Scientist: What is the target?

Colleague: An ABC transporter ATP-binding protein from Gammaproteobacteria, possibly just one domain of it. The site spans several strands and their neighboring loops.

Scientist: The binder is a nanobody, and both chains are numbered sequentially, with no antibody scheme.

Target: MKKIINHTLLMFLLFVSKSSFAADTYISGKLVDITSVQQGLLIRIEGYQVPTTCPNPHNWGWMLIPEENKTMISVALAMWTQGKTNATIYTSGTKSGFCQVEQYDPHH

Starting nanobody: QVQLQESGGGLVQAGGSLRLSCVASGRSISTDANVWFRQAPGKERKFVAAILNGSPSYAESVKGRFTISRDNAKNTVHLQMNSLKPEDTAVYYCHSEDLNTDAEYWGKGTQVTVSS

Co-folded model of the target and the binder:
Amino acid sequence: MKKIINHTLLMFLLFVSKSSFAADTYISGKLVDITSVQQGLLIRIEGYQVPTTCPNPHNWGWMLIPEENKTMISVALAMWTQGKTNATIYTSGTKSGFCQVEQYDPHH
Amino acid sequence: QVQLQESGGGLVQAGGSLRLSCVASGRSISTDANVWFRQAPGKERKFVAAILNGSPSYAESVKGRFTISRDNAKNTVHLQMNSLKPEDTAVYYCHSEDLNTDAEYWGKGTQVTVSS
């Protein structure tokens, strides 16, 4: 037990480090869908994944850029219309049951 | 008085097809998230399919076999179920989520039974 715990502790420390990364508030991917609602712009990436800290009801993958964040919505739409949809999406909290986008960081 | 009324359930042989309909009255559902759930006796209610502004989502177990659609003119959501399996046997519930008010509406359910 104790010696297994020592090897398990090393593996556990490595897993704990990876588990700490599993609590990330961001995800990178390619936007595949957008749609608007009164609360803002809904976006989702290929695979319909969200950051591990986010709710993902029905695995549908929607994340919300709130309506008041007009600059971020404009950046997402500008990149969307150009087909430049790879991005890292940072989230904080929820709004209307969706994970709320804090930063949209396009990669091109 | 908002009501959701499911229809189209019944008994079908494995490999068969059914088309469920959910007619809403008392409000428009066109801006809602419309969802089908199913529940087998003694089991948790499970997500089947959702549609939001024409964008569908499916549970992995039904992808490629089921198709959700919405007819806004008729205020109706459909679930086309093909290649039915015995494990699809459940009560199917229509659900509508008003994203603006957080209100949720449920139908009474329709039984789908798939025999071997």
């Amino acid at each position: 037990m104790k010696k297994i715990i020592n090897h398990t502790l090393l593996m556990f420390l490595l897993f704990v480090s990876k588990s700490s990364f599993a609590a990330d508030t961001y995800i990178s991917g390619k936007l595949v869908d957008i749609t608007s609602v009164q609360q803002g712009l809904l976006i989702r990436i290929e695979g319909y994944q969200v950051p591990t800290t986010c709710p993902n009801p029905h695995n549908w993958g929607w994340m919300l850029i709130p309506e008041e964040n007009k600059t971020m919505i404009s950046v997402a739409l500008a990149m969307w219309t150009q087909g430049k949809t790879n991005a890292t999406i940072y989230t904080s909290g929820t709004k209307s049951g969706f994970c709320q986008v804090e930063q949209y960081d396009p990669h091109h | 008085q908002v009501q959701l009324q499911e229809s189209g359930g019944g008994l079908v042989q494995a490999g068969g097809s059914l088309r469920l309909s959910c007619v809403a009255s008392g409000r428009s559902i066109s801006t809602d998230a419309n969802v089908w759930f199913r529940q087998a006796p003694g089991k948790e209610r499970k997500f089947v399919a959702a549609i939001l502004n024409g964008s569908p989502s499916y549970a992995e177990s039904v992808k490629g076999r089921f198709t959700i659609s919405r007819d806004n003119a008729k205020n109706t959501v459909h679930l086309q179920m093909n290649s039915l399996k015995p494990e699809d046997t459940a009560v199917y519930y229509c659900h509508s989520e008003d994203l603006n008010t957080d209100a949720e509406y449920w139908g009474k359910g329709t039984q789908v039974t798939v025999s071997s």

How do they meet?

Colleague: All structures and binding outcomes here are computed, not measured. The nanobody's CDR2 lies against target T35, L42, R44, W60 and W62, while CDR3 reaches target Q38, Q39 and F98. Binder A33 touches target W60, and framework F37 and F47 flank target H58. Each trial modifies the best design so far, the current lead.

Scientist: What happens with N53→S and P56→D in CDR2?

Colleague: Binder N53 hydrogen-bonds to target T35 and the S36 backbone, while binder P56 bonds through its backbone to target R44. The variant ranks far lower. No reliable pose emerges, so neither substitution can be singled out.

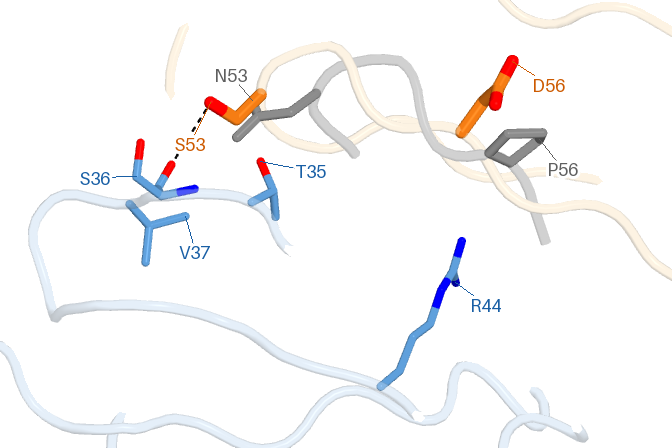
N53→S and P56→D near target T35, S36 and R44, with old side chains gray, new ones orange and target residues blue. Throughout, dashed lines are the polar contacts of just the one model drawn; the description keeps to bonds found in a majority of the models.

Scientist: And L52→W with S55→T?

Colleague: Binder L52 rests on target L42 and W62, and binder S55 also meets that tryptophan. This pair ranks much lower, with no dependable placement. Extra bulk may crowd the patch.

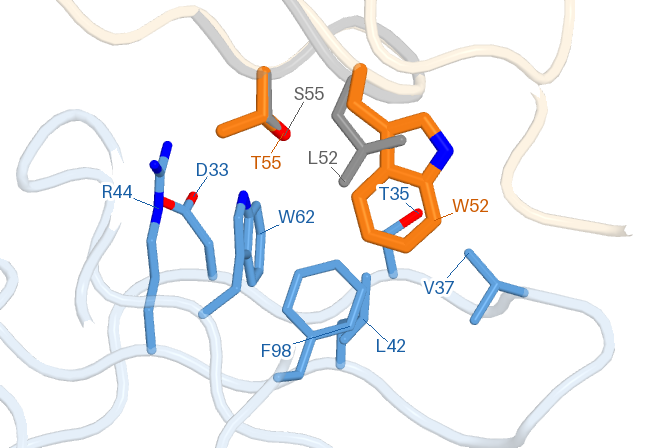
L52→W and S55→T beside target L42 and W62.

Scientist: How about N53→R, S55→T and L99→F?

Colleague: Binder N53 and S55 contact target T35 and W62, respectively. In CDR3, L99 leans on target F98 and makes a backbone hydrogen bond to target Q39. The trial ranks far lower. Its pose is uncertain, though all three side chains grow and might not fit.

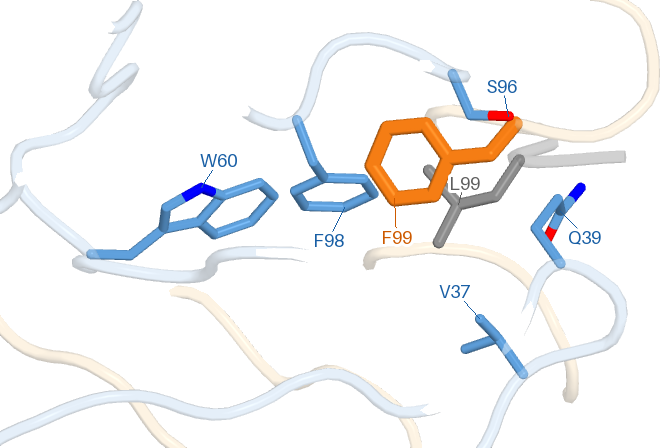
L99→F among target V37, Q39 and F98.

Scientist: What of L52→S, S55→W and L99→W?

Colleague: The original residues cover target L42, W62 and F98. Their replacement ranks well below the current lead, without a credible pose. Serine offers little hydrophobic surface and tryptophan needs room, so either problem could contribute.

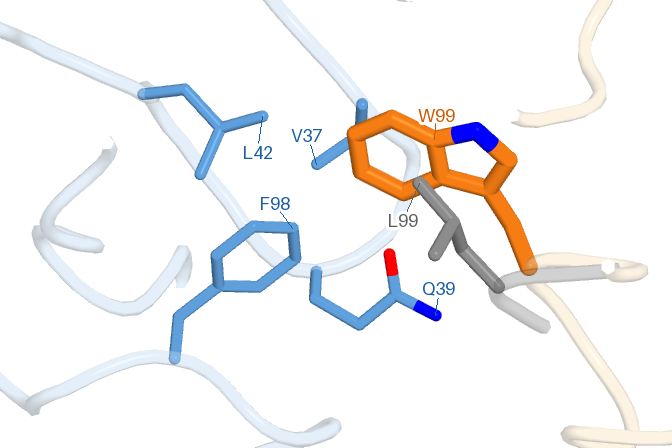
L99→W near target V37, L42 and F98.

Scientist: Suppose we combine N53→L, S55→W and S57→E.

Colleague: Binder N53 bonds to target T35, and binder S55 touches target W62. Binder S57 hydrogen-bonds to target R44 and lies against W60. The combination ranks far lower, and its placement is unresolved. Offering the arginine an opposite charge is not enough in this company.

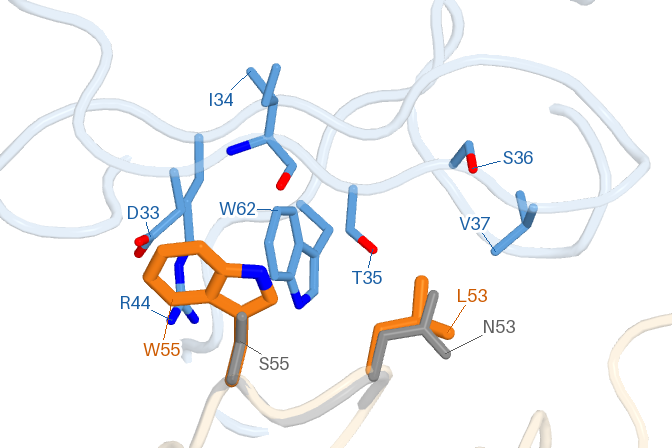
S55→W and N53→L near target T35, S36 and W62.

Scientist: And L52→I, P56→I and S57→P?

Colleague: Binder L52 sits on target L42 and W62, while binder P56 and S57 both bond to target R44. This ranks much lower, with no trustworthy pose. Proline removes the serine hydroxyl and constrains the backbone, which could disturb the approach to that arginine.

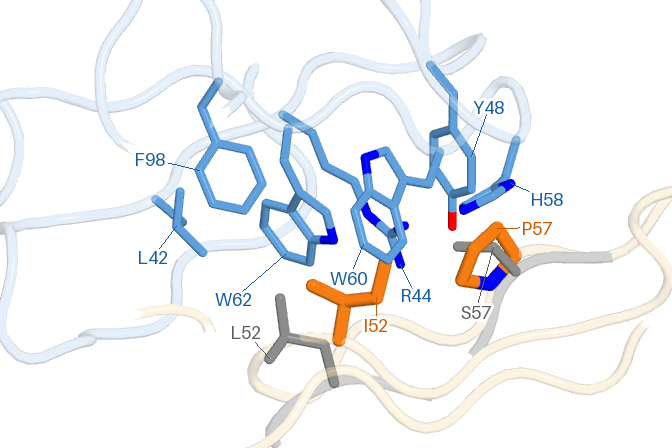
L52→I and S57→P near target L42, R44, W60 and W62.

Scientist: What about S57→T with E97→M?

Colleague: Binder S57 contacts target R44 and W60, whereas E97 in CDR3 has no lasting partner. The variant ranks far higher and becomes the current lead. Binder T57 keeps both contacts and adds target Y48, binder L52 gains target W60 and F98, and binder M97 only grazes target S96. Threonine plausibly suits this spot by retaining a hydroxyl while offering a methyl to the aromatic rings. Methionine also removes a charge, however, and the credit cannot be divided.

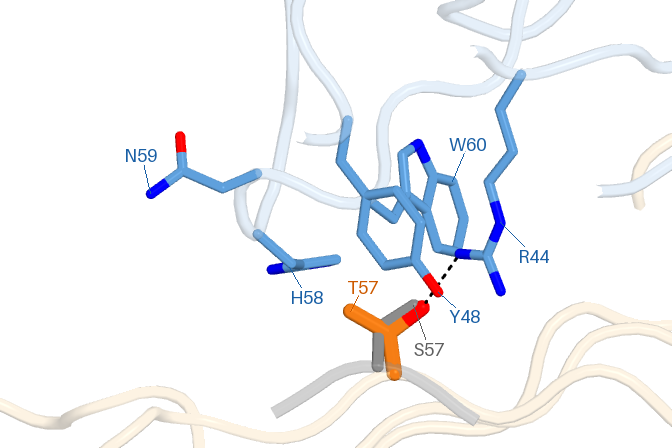
S57→T among target R44, Y48 and W60.

Scientist: From there, how do N53→S and S55→M fare?

Colleague: Binder N53 bonds to target T35 and S36, and binder S55 touches target W62. Together the substitutions rank far lower. Binder S53 keeps the T35 bond but loses the one to S36, binder M55 lies against target D33 and W62, and binder D102 loses contact with target S96. A greasy side chain beside aspartate may be a poor match.

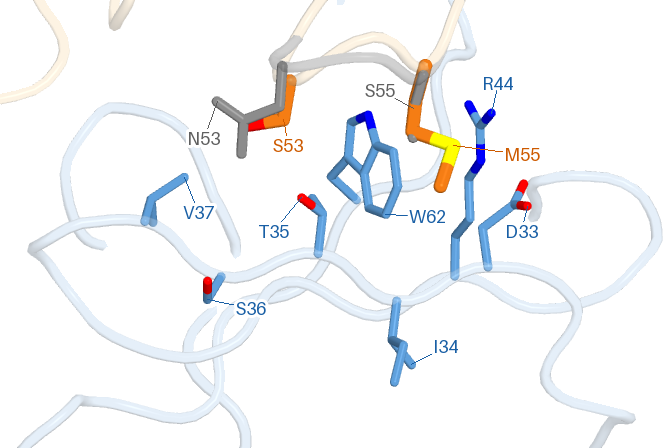
S55→M and N53→S near target D33, T35, S36 and W62.

Scientist: And N53→E with T57→I?

Colleague: Binder N53 has those same bonds, and binder T57 engages target R44, Y48 and W60. The result ranks much lower, with no settled pose. Isoleucine keeps threonine's branching but lacks its hydroxyl, a possible cost beside arginine.

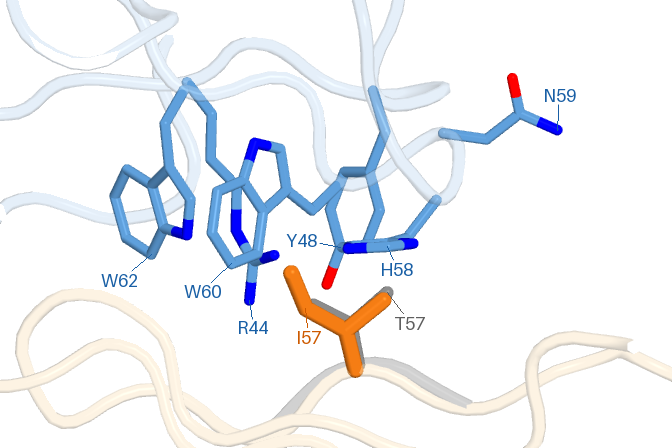
T57→I near target R44, Y48 and W60.

Scientist: What comes of A50→T and P56→V?

Colleague: Binder A50 touches target W60, and the backbone of binder P56 bonds to target R44. The variant ranks about level, so the current lead stays. Binder T50 adds target H58, and binder V56 preserves the backbone bond, which need not depend on proline. Binder S55 gains a bond to target D33, but contacts from binder L52 to target F98 and binder D102 to target S96 disappear. Gains and losses may cancel.

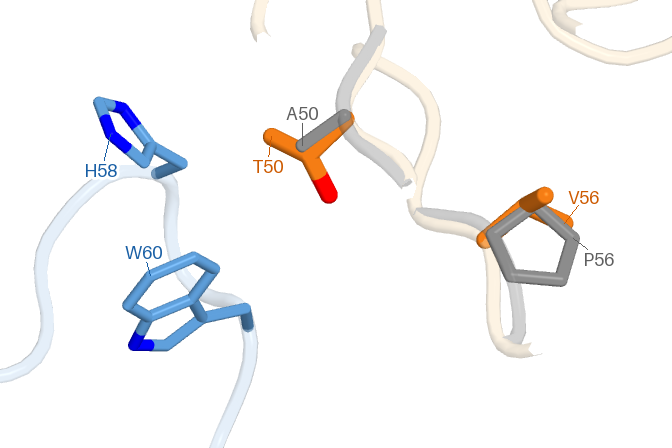
A50→T and P56→V, shown with target H58 and W60.

Scientist: In CDR3, what about L99→H and N100→Y?

Colleague: Binder L99 rests on target F98, with backbone bonds to target Q39 and S96, and binder N100 bonds to target Q38. This trial ranks far lower and gives no reliable pose. Histidine may be too polar for leucine's place, or tyrosine too large for asparagine's.

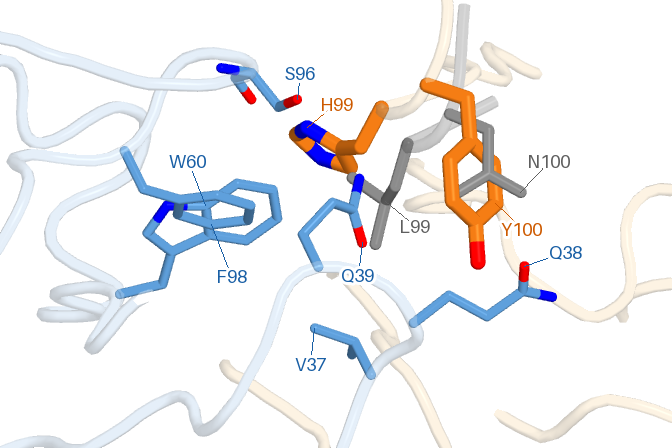
L99→H and N100→Y near target Q38, Q39, S96 and F98.

Scientist: And L52→V with N53→G?

Colleague: Binder L52 lies on target L42, W60 and F98, while binder N53 bonds to target T35 and S36. The pair ranks higher and takes over as the current lead. Binder V52 sits on target W60 and W62, and binder G53 merely brushes the T35 strand. Binder G54 now makes a backbone bond to target T35, which binder S55 also touches, although binder D102 loosens from target S96. Smaller residues may let the loop settle against the strand, making asparagine's bonds dispensable.

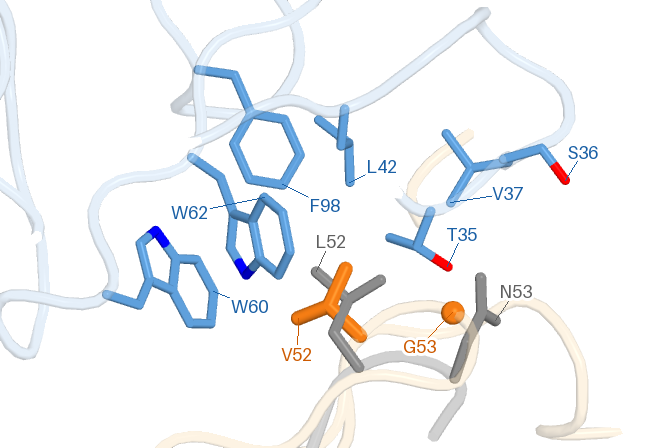
L52→V and N53→G near target T35, L42, W60 and W62.

Scientist: How do P56→Y and D102→Y compare?

Colleague: Binder P56 has its backbone bond to target R44, and binder D102 hardly reaches target S96. They rank far below the current lead. Binder Y102 settles on target S96, but binder Y56 only skims target Y48 and loses the arginine bond. Binder N100 also loses its bond to target Q38. Those losses may outweigh the added packing.

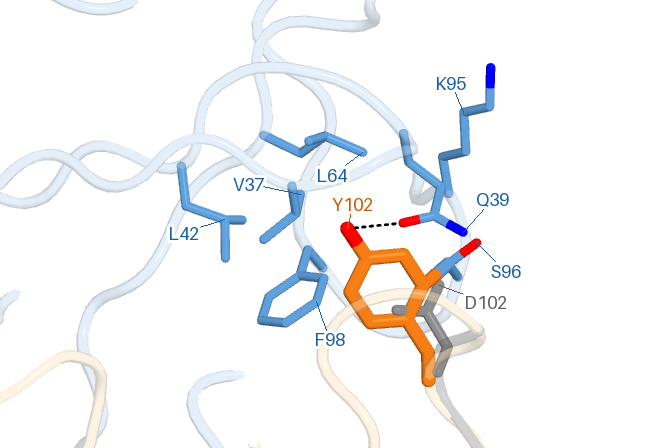
D102→Y near target K95, S96 and F98.

Scientist: What about S55→T with T57→K?

Colleague: Binder S55 touches target T35 and W62, and binder T57 contacts target R44 and W60. The design ranks much lower, with no convincing placement. Lysine would put positive charge beside arginine, though S55→T has appeared in other poor variants too.

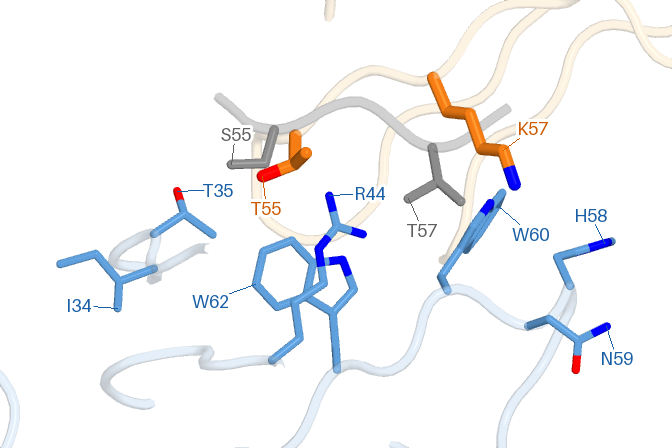
T57→K and S55→T near target T35, R44, W60 and W62.

Scientist: And A50→P, G54→T and T57→Y?

Colleague: Binder A50 and T57 share target W60, with T57 also bonding to target R44, and binder G54 bonds to target T35. This set ranks far lower. Binder P50 adds target H58, binder T54 keeps the backbone bond, and binder Y57 spreads over target Y48, N59 and W60. Yet target R44 loses its bonds to binder positions 56 and 57, and binder A33 and N100 lose contacts too. Extra packing apparently cannot make up for that.

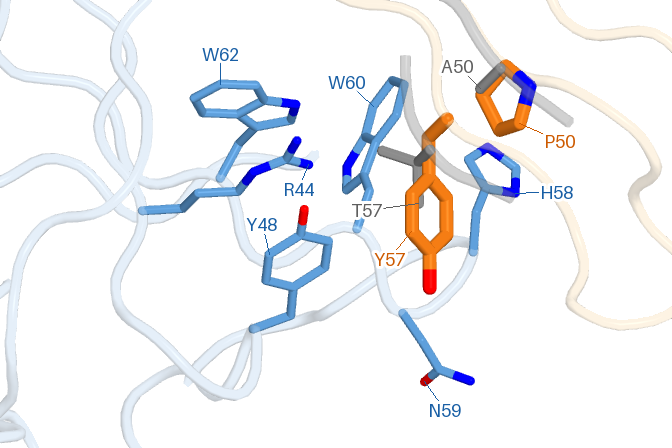
T57→Y and A50→P near target R44, Y48, H58 and W60.

Scientist: How about T31→D, G54→A and D102→L?

Colleague: T31 in CDR1 touches target Q38, binder G54 bonds to target T35, and binder D102 just brushes target S96. The variant ranks higher, becoming the current lead. Binder D31 and A54 keep the old contacts, and binder L102 rests against target S96. Binder V52 gains target L42, binder L99 gains target V37, and binder S55 bonds to target D33, while binder N100 loses its bond to target Q38. Snugger packing may explain the gain, but no substitution is isolated.

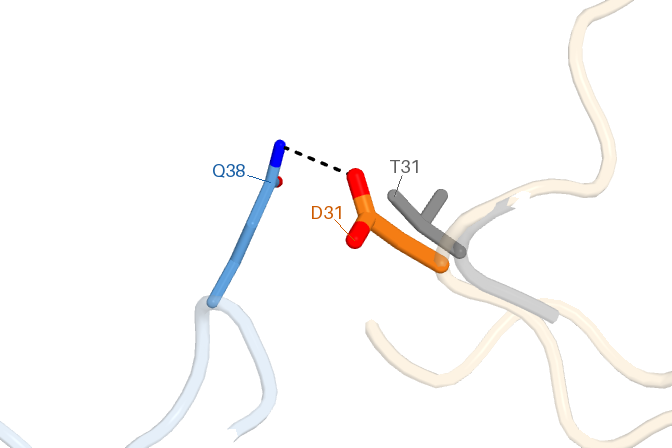
T31→D beside target Q38.

Scientist: What happens with G53→N and L99→W?

Colleague: Binder G53 skims target T35 through V37, and binder L99 nestles against target V37, S96 and F98. The outcome ranks far lower, without a dependable pose. Restored asparagine may no longer fit the loop, or tryptophan may overfill leucine's space.

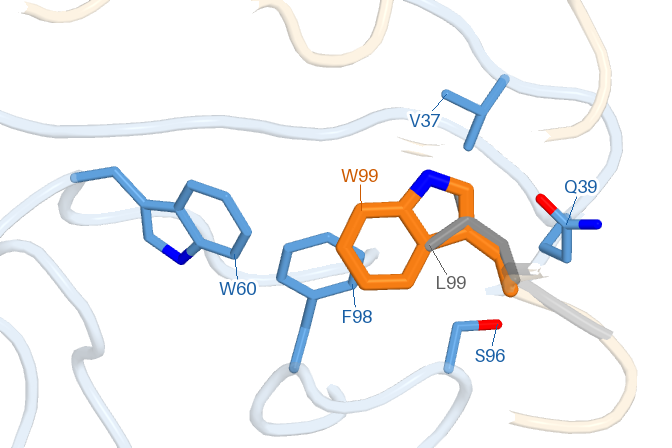
L99→W among target V37, S96 and F98.

Scientist: And L99→E with N100→H?

Colleague: Binder L99 occupies that same patch, and binder N100 now bonds to target Q39. These rank much lower, and the nanobody adopts a different pose. Binder E99 forms a salt bridge with target R44, binder H100 bonds to target T35 and R44, and both contact target W62. CDR3 has moved onto the surface CDR2 used, perhaps because glutamate suits the hydrophobic patch poorly.

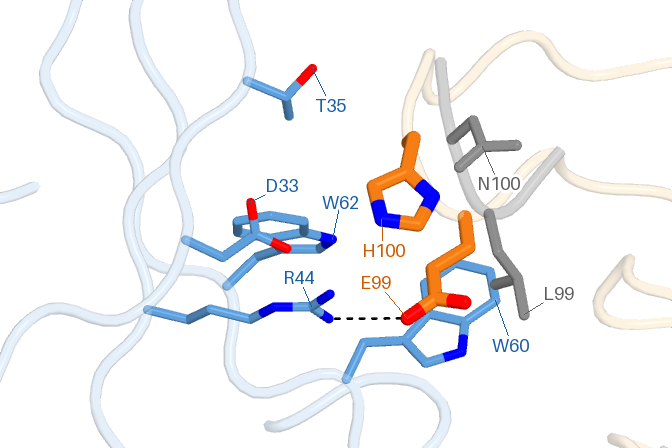
L99→E and N100→H near target T35, R44, W60 and W62.

Scientist: What of A50→M, S55→Q and L99→H?

Colleague: Binder A50 touches target W60, binder S55 bonds to target D33 between contacts with T35 and W62, and binder L99 meets target V37 and F98. The trial ranks far lower, and the pose is uncertain. Longer CDR2 side chains could crowd the tryptophans, while histidine again replaces a hydrophobic contact.

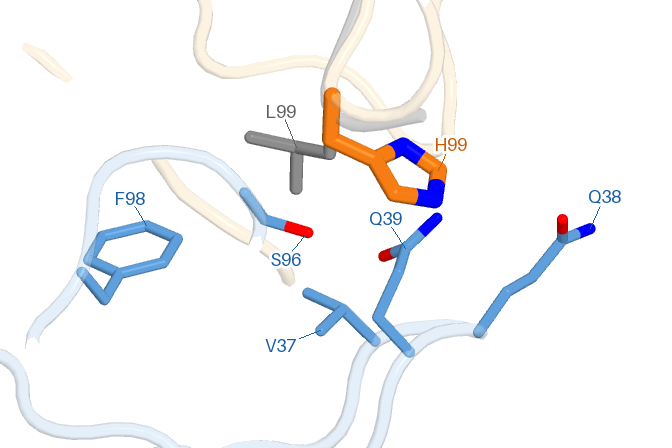
L99→H near target V37, S96 and F98.

Scientist: Which design is best overall?

Colleague: The one carrying T31→D, L52→V, N53→G, G54→A, S57→T, E97→M and D102→L. It ranks far higher than the start, with a confidently predicted interface.

Final nanobody: QVQLQESGGGLVQAGGSLRLSCVASGRSISDDANVWFRQAPGKERKFVAAIVGASPTYAESVKGRFTISRDNAKNTVHLQMNSLKPEDTAVYYCHSMDLNTLAEYWGKGTQVTVSS

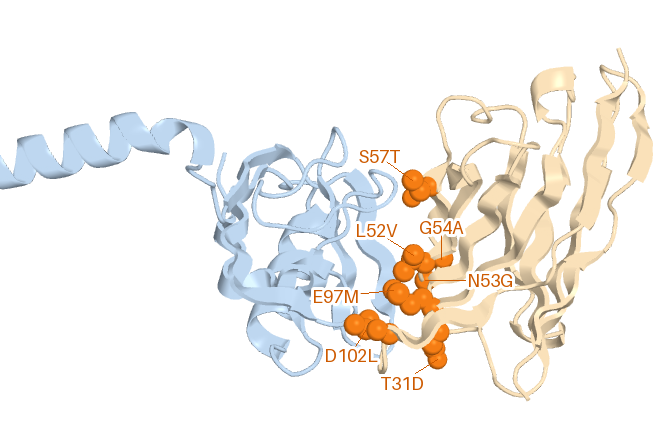
The whole final complex, with the target pale blue, the binder pale orange and side chains that differ from the start as orange spheres.

Scientist: So what does this target want from a binder?

Colleague: The predictions favor a compact CDR2: valine at 52 against target L42, W60 and W62, glycine at 53, and alanine at 54 with its backbone bonded to target T35. They favor small hydroxyl side chains, serine at 55 for target D33 and threonine at 57 for target R44, supported by the backbone at 56. Small residues at binder 33 and 50 meet target W60, and the framework phenylalanines hold target H58.

In CDR3, they favor leucine at 99 against target V37 and F98, asparagine at 100 near target Q39, and leucine at 102 on target S96. Binder D31 and M97 belong to improved designs, but their roles are unclear.

Substitutions always come in groups, so the cautions are inferences: avoid enlarging binder 55, putting long or charged residues at 57, replacing L99 with aromatic or polar residues, or giving up the hydrogen bonds to target R44 for extra packing.